# An antibody Fv against a DUF5348 protein, one design at a time

A valine on a loop of the target stands out at this site, a small hydrophobic side chain that several antibody residues gather around. The target is a DUF5348 domain-containing protein from an Alicyclobacillaceae bacterium, possibly just one domain of it. Every structure and outcome here is a computational prediction, untested by experiment.

Target sequence: MRTGNLRYDVQTSHWVFENQKEGCHSGEALEFKIGNRYVYGRLEFKTDWYVIFSDARFFLMPEWVYPVRIV

Starting Fv: VH: EVQLAESGGGLVQPGGSLRLSCAASGFTFGDYAMHWVRQVTGNGLEWVSTIIKNGKAFYSDSVKGRFTVSRENAKNALFLQINGLRAGDTAVYYCARTSSDVRGGFDLWGRGTLVTVSS VL: DIQMTQSPSSLSASLGDRVTITCRASQTVFSYLNWYQQKPGKAPKLLIYGASDLVIGVPSRFSGSGSGTDFTLTISSLQPEDFATYYCQQNFYGVRFTFGQGTRLEIK

Backbone model:
């Protein structure tokens, strides 16, 4: 289980965990740090990137960096 | 030879408009995200806009709603339509290419084109 | 937005001197820090990316260090062609790129 930063890469147009060459895929799941907890979220792409937490949807903001955890 | 060349700058009245162009050569233009960066005399560099490969655009807050970036990949060309110009928009405007390295910066720049807004 | 503050704003140095320029970010940018060189009338040139990685073709007398908020560009032995203005830039946030105000390096 690894913690790190999820950042938007303008060159690939994908969200990238740390310095990994390959960006995250649509449908990929990871945990987002919200307060002191990691919450399960699934990345999706339709025109723009968003994350689904349970039954809520939030656009990922390219100008932000999201602390996340992956298995 | 890998290069970028800007054009379209000039003297314009406040509220006026210009269309800046950037010609790319020596690399596959369509494979790169591209940027506009400006440099105000006596001040440093300011990021203006980014356009990714599929044409989606991002803007700094200072130009959002007034500037429009576009690209024509078949022509190896990047454009910036600049409207509603103010004194604060006076600058040398550079086009720049993003690095393919995930941590890299802007690895290729043009010589710049001067935009002067006067009363 | 992340503010990038360079020190000093200008300096004079002699050929062969070791020159150090600093850059401070208002919040952490981890190692997402680039250095550019700009000579009068010319476009900026990328020297260093990822805080410490030297671009191919840049002389080895240039080096970068730091992480988080405090970064340093060092020229180990100043050469005549090194007179320029140097800028740091953070690219930690994917579309909100900010530059330092610049450091002008002049020959004494």
């Amino acid at each position: 289980m690894r913690t790190g930063n999820l950042r938007y890469d303008v060159q690939t147009s994908h969200w990238v965990f740390e310095n990994q060459k390959e960006g995250c895929h649509s449908g990929e799941a990871l945990e987002f740090k919200i307060g002191n907890r990691y919450v399960y979220g699934r990345l999706e792409f339709k025109t723009d990137w968003y994350v689904i937490f349970s039954d809520a949807r939030f656009f990922l903001m390219p100008e932000w960096v999201y602390p996340v955890r992956i298995v | 030879e890998v290069q970028l060349a800007e054009s379209g700058g000039g003297l314009v009245q406040p509220g006026g408009s210009l269309r800046l162009s950037c010609a790319a050569s020596g690399f596959t233009f369509g494979d790169y995200a591209m940027h506009w960066v400006r440099q105000v005399t006596g001040n440093g560099l300011e990021w203006v806009s980014t356009i990714i490969k599929n044409g989606k655009a991002f803007y700094s807050d200072s130009v959002k709603g007034r500037f429009t970036v576009s690209r024509e990949n078949a022509k190896n060309a990047l454009f910036l339509q600049i409207n509603g110009l103010r004194a604060g928009d006076t600058a040398v405007y550079y086009c720049a290419r993003t690095s393919s390295d995930v941590r890299g910066g802007f690895d290729l720049w043009g010589r710049g084109t001067l935009v002067t807004v006067s009363s | 937005d992340i503010q990038m503050t360079q020190s000093p704003s200008s300096l004079s140095a002699s050929l062969g001197d070791r020159v150090t320029i600093t850059c401070r970010a208002s919040q952490t940018v981890f190692s997402y820090l680039n250095w550019y060189q700009q000579k009068p009338g010319k476009a900026p040139k990328l020297l260093i990316y990822g805080a410490s990685d030297l671009v191919i073709g840049v002389p080895s007398r240039f080096s970068g260090s730091g992480s988080g908020t405090d970064f340093t560009l060092t020229i180990s032995s100043l050469q005549p062609e090194d007179f320029a203005t140097y800028y740091c830039q953070q690219n930690f946030y994917g579309v909100r790129f900010t530059f330092g105000q610049g450091t002008r390096l002049e020959i004494k």

Antibody residues are marked HC (heavy chain) or LC (light chain), and residues without a prefix belong to the target. Numbering is sequential along each chain, not by an antibody scheme. The valine is V10, and it shares its loop with Q11. The site also takes in N5 and R7 on a strand, and the loop residues N19, D48, P62, E63 and V65. Each design is built on and compared with the parent, meaning the best design so far.

## The acidic residues E63 and D48

We begin with LC R96Y in CDR-L3, where the arginine rests against E63. The design ranks lower and is dropped. The model cannot place it reliably, so there are no new contacts to read. Removing a positive charge beside a glutamate is a plausible cost, even though the starting contact is not a salt bridge.

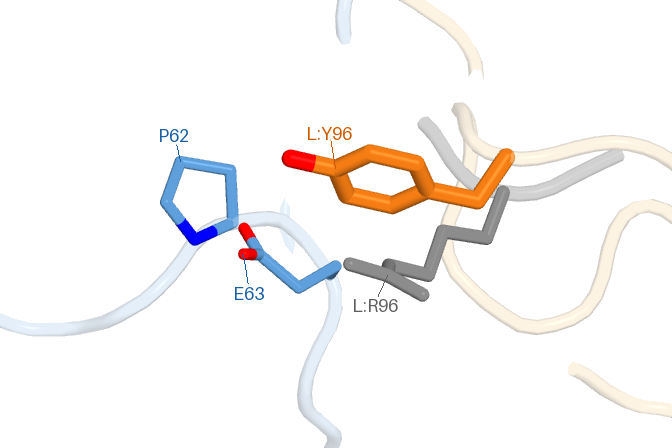
LC R96Y overlaid on the parent's pose near P62 and E63, with the old side chain in gray, the new one in orange and target residues in blue. In every panel, a dashed line is a polar contact in that particular model; the text follows the consensus of the predictions, so the two can differ.

Next is HC Y32I + HC K56D + LC G94P. HC Y32 grazes Q11, HC K56 forms a salt bridge with D48, and LC G94 lies lightly against Y8, V10 and P62. The combination is predicted to destabilize the complex, so the parent stays. No dependable pose emerges. An aspartate facing D48 would turn attraction into repulsion, and proline restricts a backbone that glycine leaves free, but the effects cannot be separated.

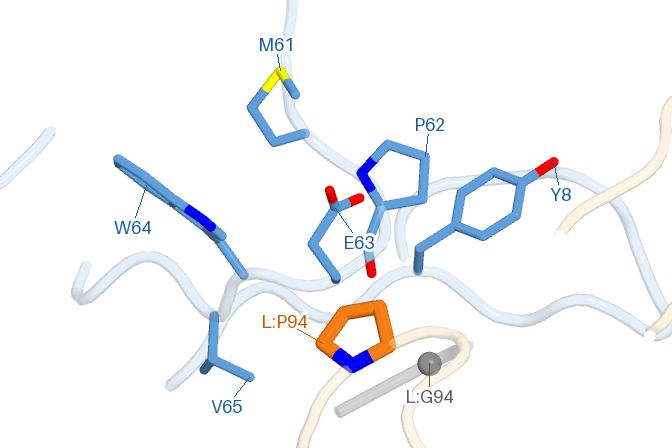
LC G94P overlaid on the parent's pose, with Y8 and the stretch from M61 to V65.

## Around N5, R7 and N19

LC F92Y adds a hydroxyl to a CDR-L3 ring that lies against N5, R7 and V65, at a position whose backbone hydrogen-bonds to R7. Predicted affinity increases, and this becomes the parent. The tyrosine keeps the backbone bond and the packing with R7 and V65, and now hydrogen-bonds to N5. LC F97 also meets V10. The likely benefit is that a polar amide gets a polar partner while the ring stays in place.

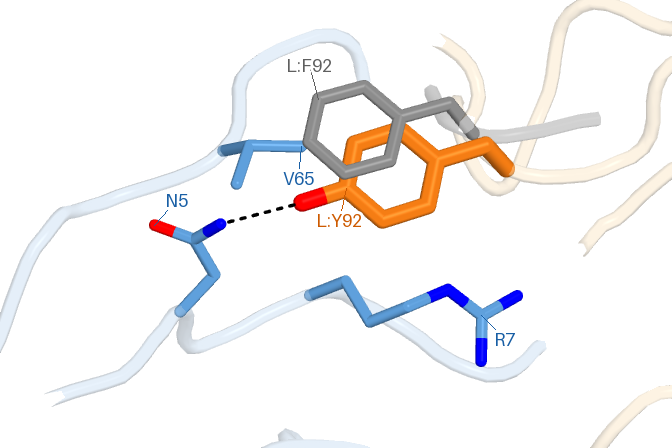
LC F92Y with N5, R7 and V65.

HC T50W + HC V102K + HC R103N changes a threonine touching V10 and the CDR-H3 residues that contact V16 and N19, respectively. The result is a large predicted loss, and the changes are discarded. With no trustworthy pose, the cause is a guess: tryptophan may crowd V10, and lysine brings a charge to a hydrophobic contact.

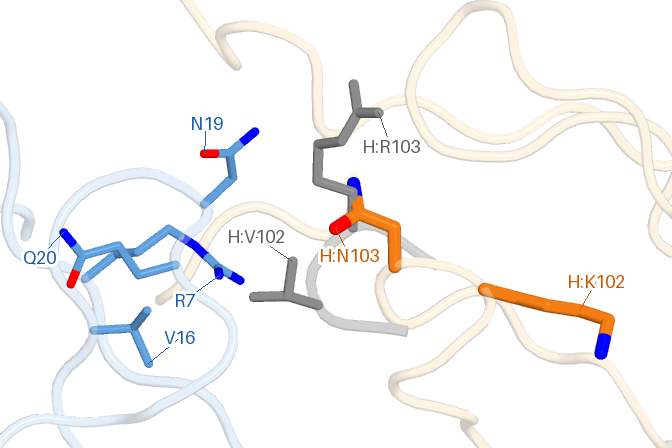
HC V102K and HC R103N overlaid on the parent's pose, with R7, V16, N19 and Q20.

In CDR-L1, LC F30P replaces a phenylalanine that only brushes N5 in this parent. The modelled interface improves, and the proline is carried forward. It makes no lasting contact with the target itself, but nearby LC Y32 gains a hydrogen bond to N19, while HC R103 loses its contact there. The benefit is probably indirect, perhaps from proline shaping the loop that presents LC Y32.

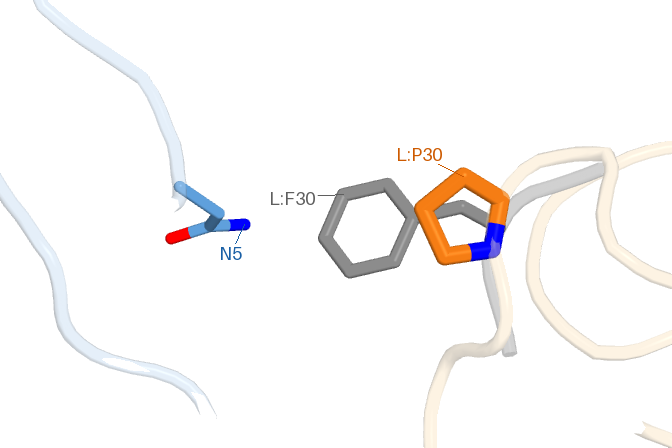
LC F30P beside N5.

## CDR-H3 at Q11, CDR-L3 from R7 to V65

HC T98I swaps a threonine packed against Q11 for a larger, nonpolar side chain. This design ranks below the parent and is set aside. The isoleucine makes only glancing contact with Q11. LC V95 trades E63 for V10, and LC F97 loses V10, which suggests that the extra bulk disturbs neighbouring packing in this background.

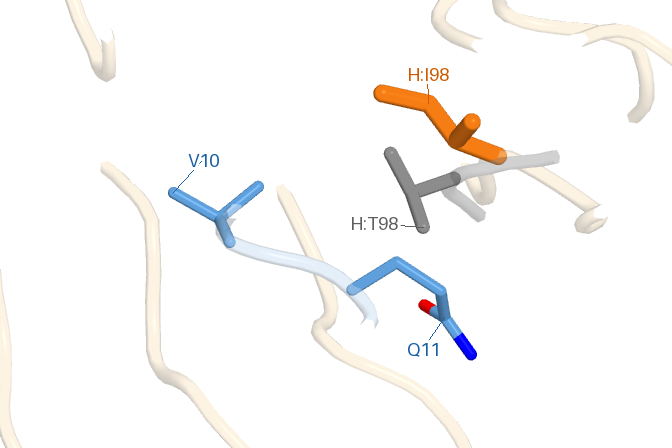
HC T98I with V10 and Q11.

LC Y92L replaces the tyrosine that hydrogen-bonds to N5, lies against R7 and V65, and bonds to R7 through its backbone. Predicted affinity decreases sharply, so tyrosine stays. The model finds no convincing placement. Leucine lacks both the hydroxyl and the flat ring, and since phenylalanine supports a pose here, the ring probably matters in its own right.

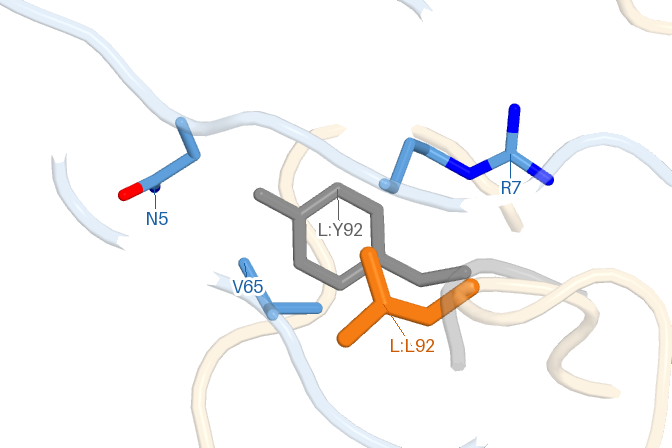
LC Y92L overlaid on the parent's pose, with N5, R7 and V65.

One position along, LC Y93M changes a tyrosine resting on V65. It comes out as a predicted loss and is not kept. Methionine still reaches V65, so the contacts do not explain the difference, although a flexible chain may cover that surface less well than a rigid ring.

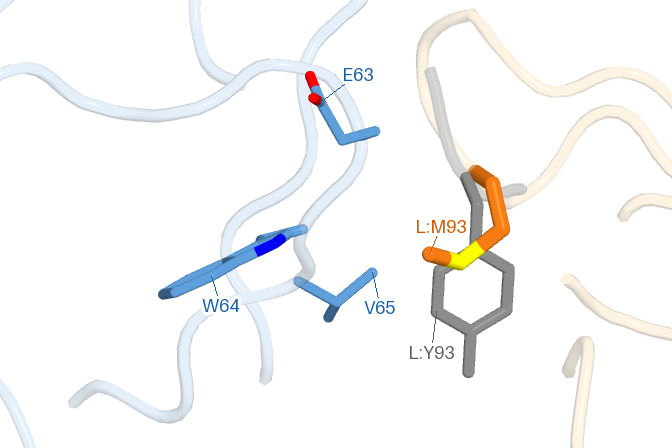
LC Y93M with E63, W64 and V65.

LC V95P puts proline in place of a valine that touches E63. The ranking is essentially unchanged, and the parent keeps its valine. The proline contacts both P62 and E63, and LC R96 regains a contact with E63 that had lapsed since the start. The loop evidently accommodates proline, but added contacts need not bring a predicted gain.

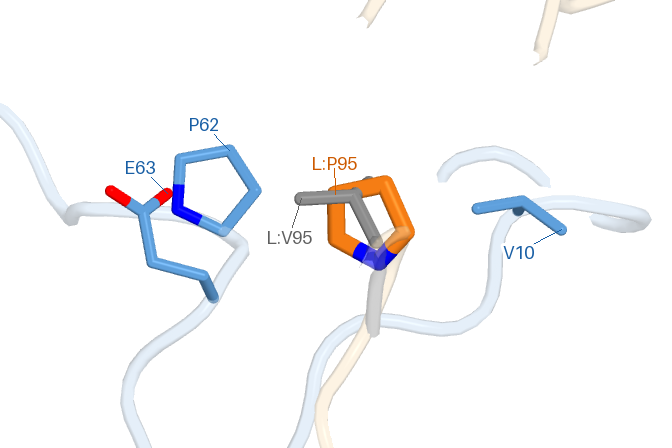
LC V95P with V10, P62 and E63.

## Aromatic contacts and the V10 loop

HC F58V + LC Y32F + LC Y93F alters three aromatic residues. HC F58 lies on P62 and LC Y93 on V65, while LC Y32 packs against R7 and hydrogen-bonds to N19 and the E18 backbone. The modelled interface deteriorates badly, and the design is rejected. Its pose is too uncertain to inspect. Losing the LC Y32 hydroxyl and the ring over P62 could each hurt, but this design cannot apportion the damage.

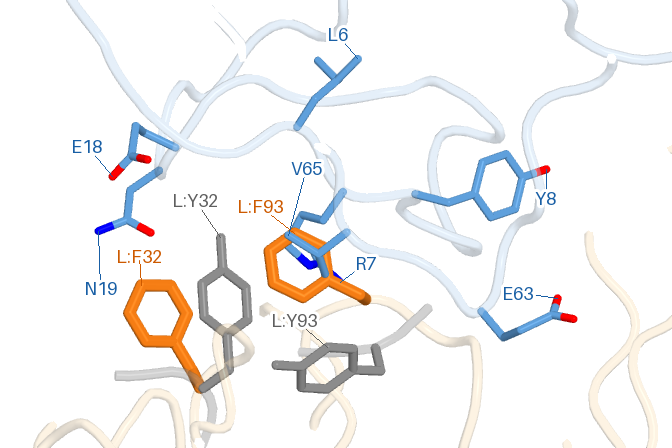
LC Y93F and LC Y32F overlaid on the parent's pose, with R7, E18, N19, E63 and V65 among the target residues shown.

In CDR-H2, HC I52W enlarges a side chain that contacts V10. It ranks far lower, leaving the parent in place. No reliable pose is found. The simplest inference is that the space beside V10 fits an isoleucine but not an indole ring.

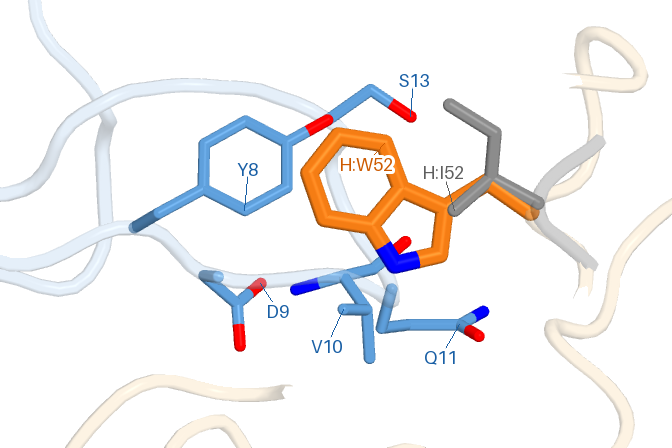
HC I52W overlaid on the parent's pose, with Y8, D9, V10, Q11 and S13.

HC T98I + HC G105A + LC V95P combines two earlier changes with a new one in CDR-H3. In the parent, HC T98 touches Q11, LC V95 touches E63, and HC G105 has no regular target contact. Together they are predicted to stabilize the complex, and all three enter the new parent.

HC I98 now packs against V10 and Q11, and LC P95 against V10 and P62, while HC A105 stays off the target. HC T50 and HC I52 lose their packing with V10, and LC Y32 loses its bond to the E18 backbone. On the same parent, HC T98I alone is a predicted loss and LC V95P alone is neutral, so the gain seems to depend on context. Alanine may steady CDR-H3, or the other two may fit around V10 only as a pair. No design separates these possibilities.

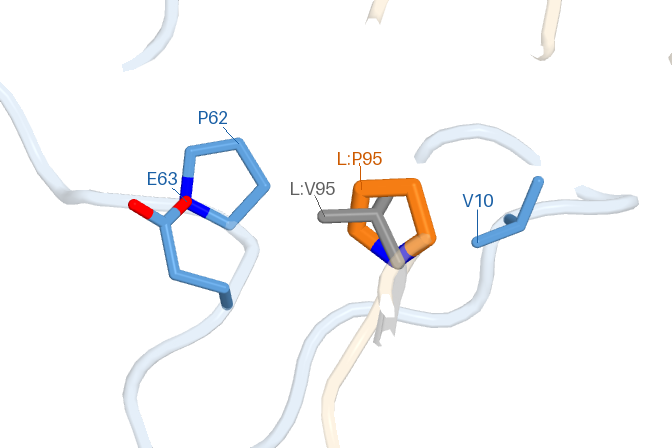
LC V95P, one of this design's changes, with V10, P62 and E63.

## Backbone bonds to Q11 and R7

HC D31L + HC A33L + LC N91W changes positions that bond to the target through their backbones: the CDR-H1 pair to Q11, and LC N91 to R7. HC A33 also touches V10. A large predicted loss follows, and none of the changes is retained. The model gives no dependable pose. Backbone bonds need close approach, which bulkier side chains may prevent at any of these positions.

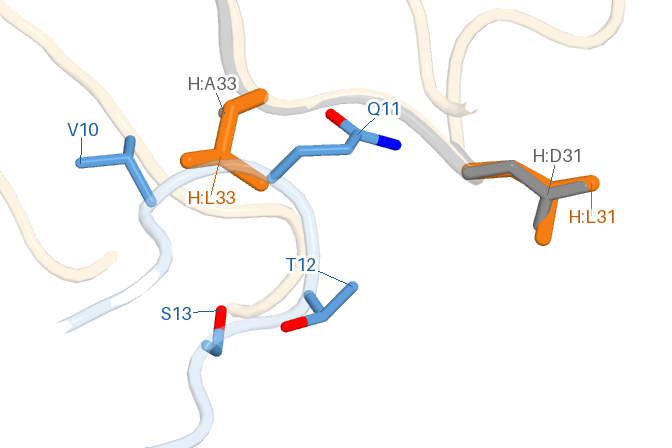
HC A33L and HC D31L overlaid on the parent's pose, with V10, Q11, T12 and S13.

LC Y92L comes up again on the current parent, where the tyrosine has the same contacts with N5, R7 and V65. Once more, predicted affinity decreases steeply and tyrosine is retained. Here too the pose is uncertain. Seeing this in two backgrounds strengthens the inference that the position wants an aromatic ring.

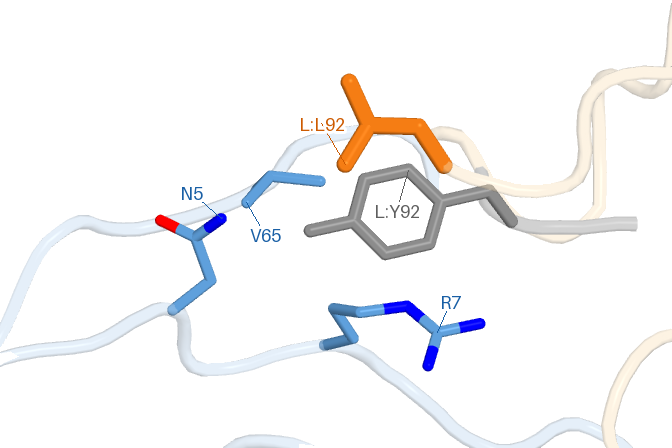
LC Y92L with N5, R7 and V65.

## From P62 across the V10 loop to R7

HC F58L replaces the CDR-H2 ring lying on P62. The change is predicted to destabilize the complex substantially and is not adopted. Leucine still touches P62, and LC Y32 gains a hydrogen bond to R7, but HC A33 loses contact with V10. Aromatic faces pair well with proline rings, so leucine may be a poorer support that lets the heavy chain shift.

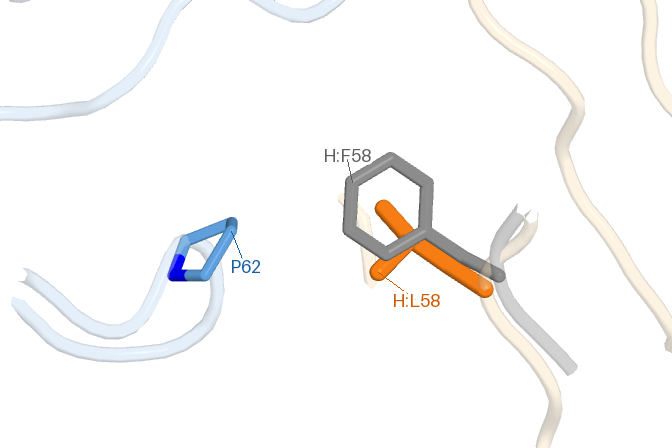
HC F58L against P62.

HC A33Q lengthens the alanine that contacts V10 and bonds to Q11 through its backbone. The design ranks far below the parent, which is kept. It cannot be placed with confidence. There is probably little room beyond a methyl group here, and a polar amide is also a poor match for valine.

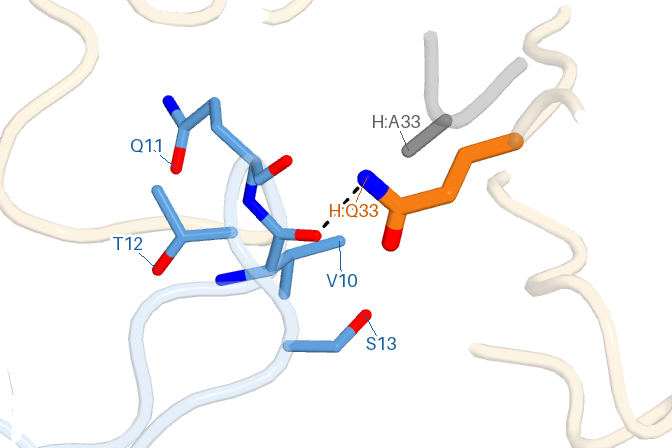
HC A33Q with V10, Q11, T12 and S13.

HC A33I + HC F58L + LC Y93W changes the residues facing V10 and Q11, P62, and V65, respectively. The modelled interface deteriorates severely, so the parent stands. There is no usable pose. HC F58L is already a large predicted loss by itself, so we learn little about the other two, though the result is consistent with crowding at HC position 33.

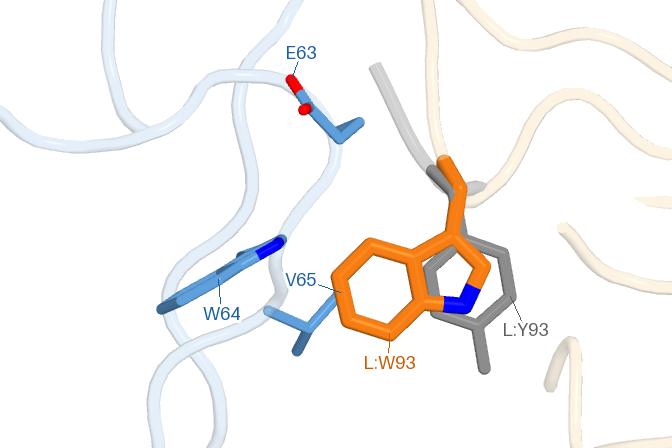
LC Y93W overlaid on the parent's pose, with E63, W64 and V65.

HC I52P + LC Y32G + LC Y92I changes an isoleucine that now only skims Y8, V10 and S13, along with two tyrosines packed against R7. LC Y92 also contacts V65 and hydrogen-bonds to N5 and, through its backbone, R7. The predicted loss is large, and the design is dropped. No credible pose is obtained. Stripping both rings from R7 is a likely contributor, though proline could also distort CDR-H2.

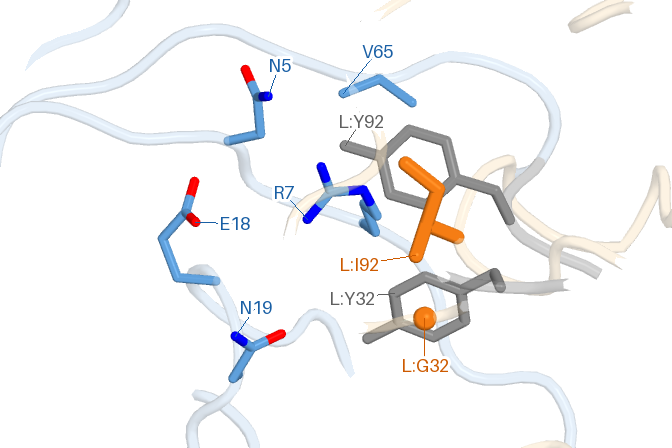
LC Y92I and LC Y32G, with N5, R7, E18, N19 and V65.

## The whole interface

The best design overall carries HC T98I + HC G105A + LC F30P + LC F92Y + LC V95P. It ranks far higher than the starting Fv, although its predicted interface is only moderately confident.

Final Fv: VH: EVQLAESGGGLVQPGGSLRLSCAASGFTFGDYAMHWVRQVTGNGLEWVSTIIKNGKAFYSDSVKGRFTVSRENAKNALFLQINGLRAGDTAVYYCARISSDVRGAFDLWGRGTLVTVSS VL: DIQMTQSPSSLSASLGDRVTITCRASQTVPSYLNWYQQKPGKAPKLLIYGASDLVIGVPSRFSGSGSGTDFTLTISSLQPEDFATYYCQQNYYGPRFTFGQGTRLEIK

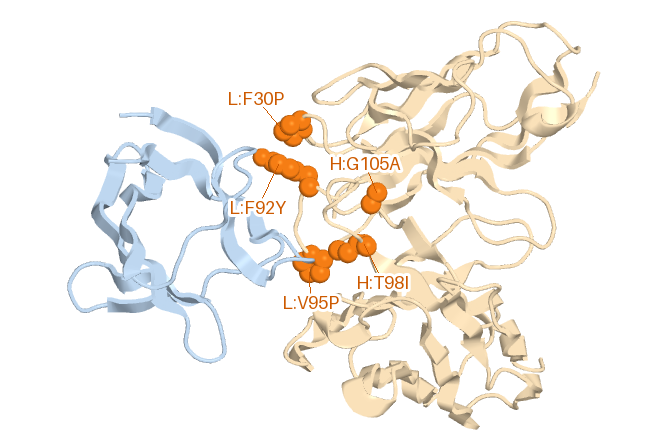
The whole final complex, with the target in pale blue, the Fv in pale orange and the side chains that differ from the start as orange spheres.

At V10 and Q11, the predictions favor a close fit: alanine at HC 33, backbone hydrogen bonds from HC D31 and HC A33 to Q11, and a bond from HC K53 to the Q11 backbone. HC I98 and LC P95 add compact nonpolar packing around V10, but are favored only as a set with HC A105.

Around R7, they favor tyrosine at LC 92, whose ring covers R7 and V65 while it hydrogen-bonds to N5. LC Y32 and the backbone of LC N91 also engage R7, and LC P30 appears to help indirectly. Aromatic rings are preferred at HC 58, over P62, and at LC 93, over V65. Positive residues at LC 96 and HC 56 suit E63 and D48, though HC K56 is never changed alone.

The predictions argue against larger side chains at HC 33 and HC 52, against swapping those aromatic rings for nonaromatic side chains, and against removing the positive charges that face the acidic residues.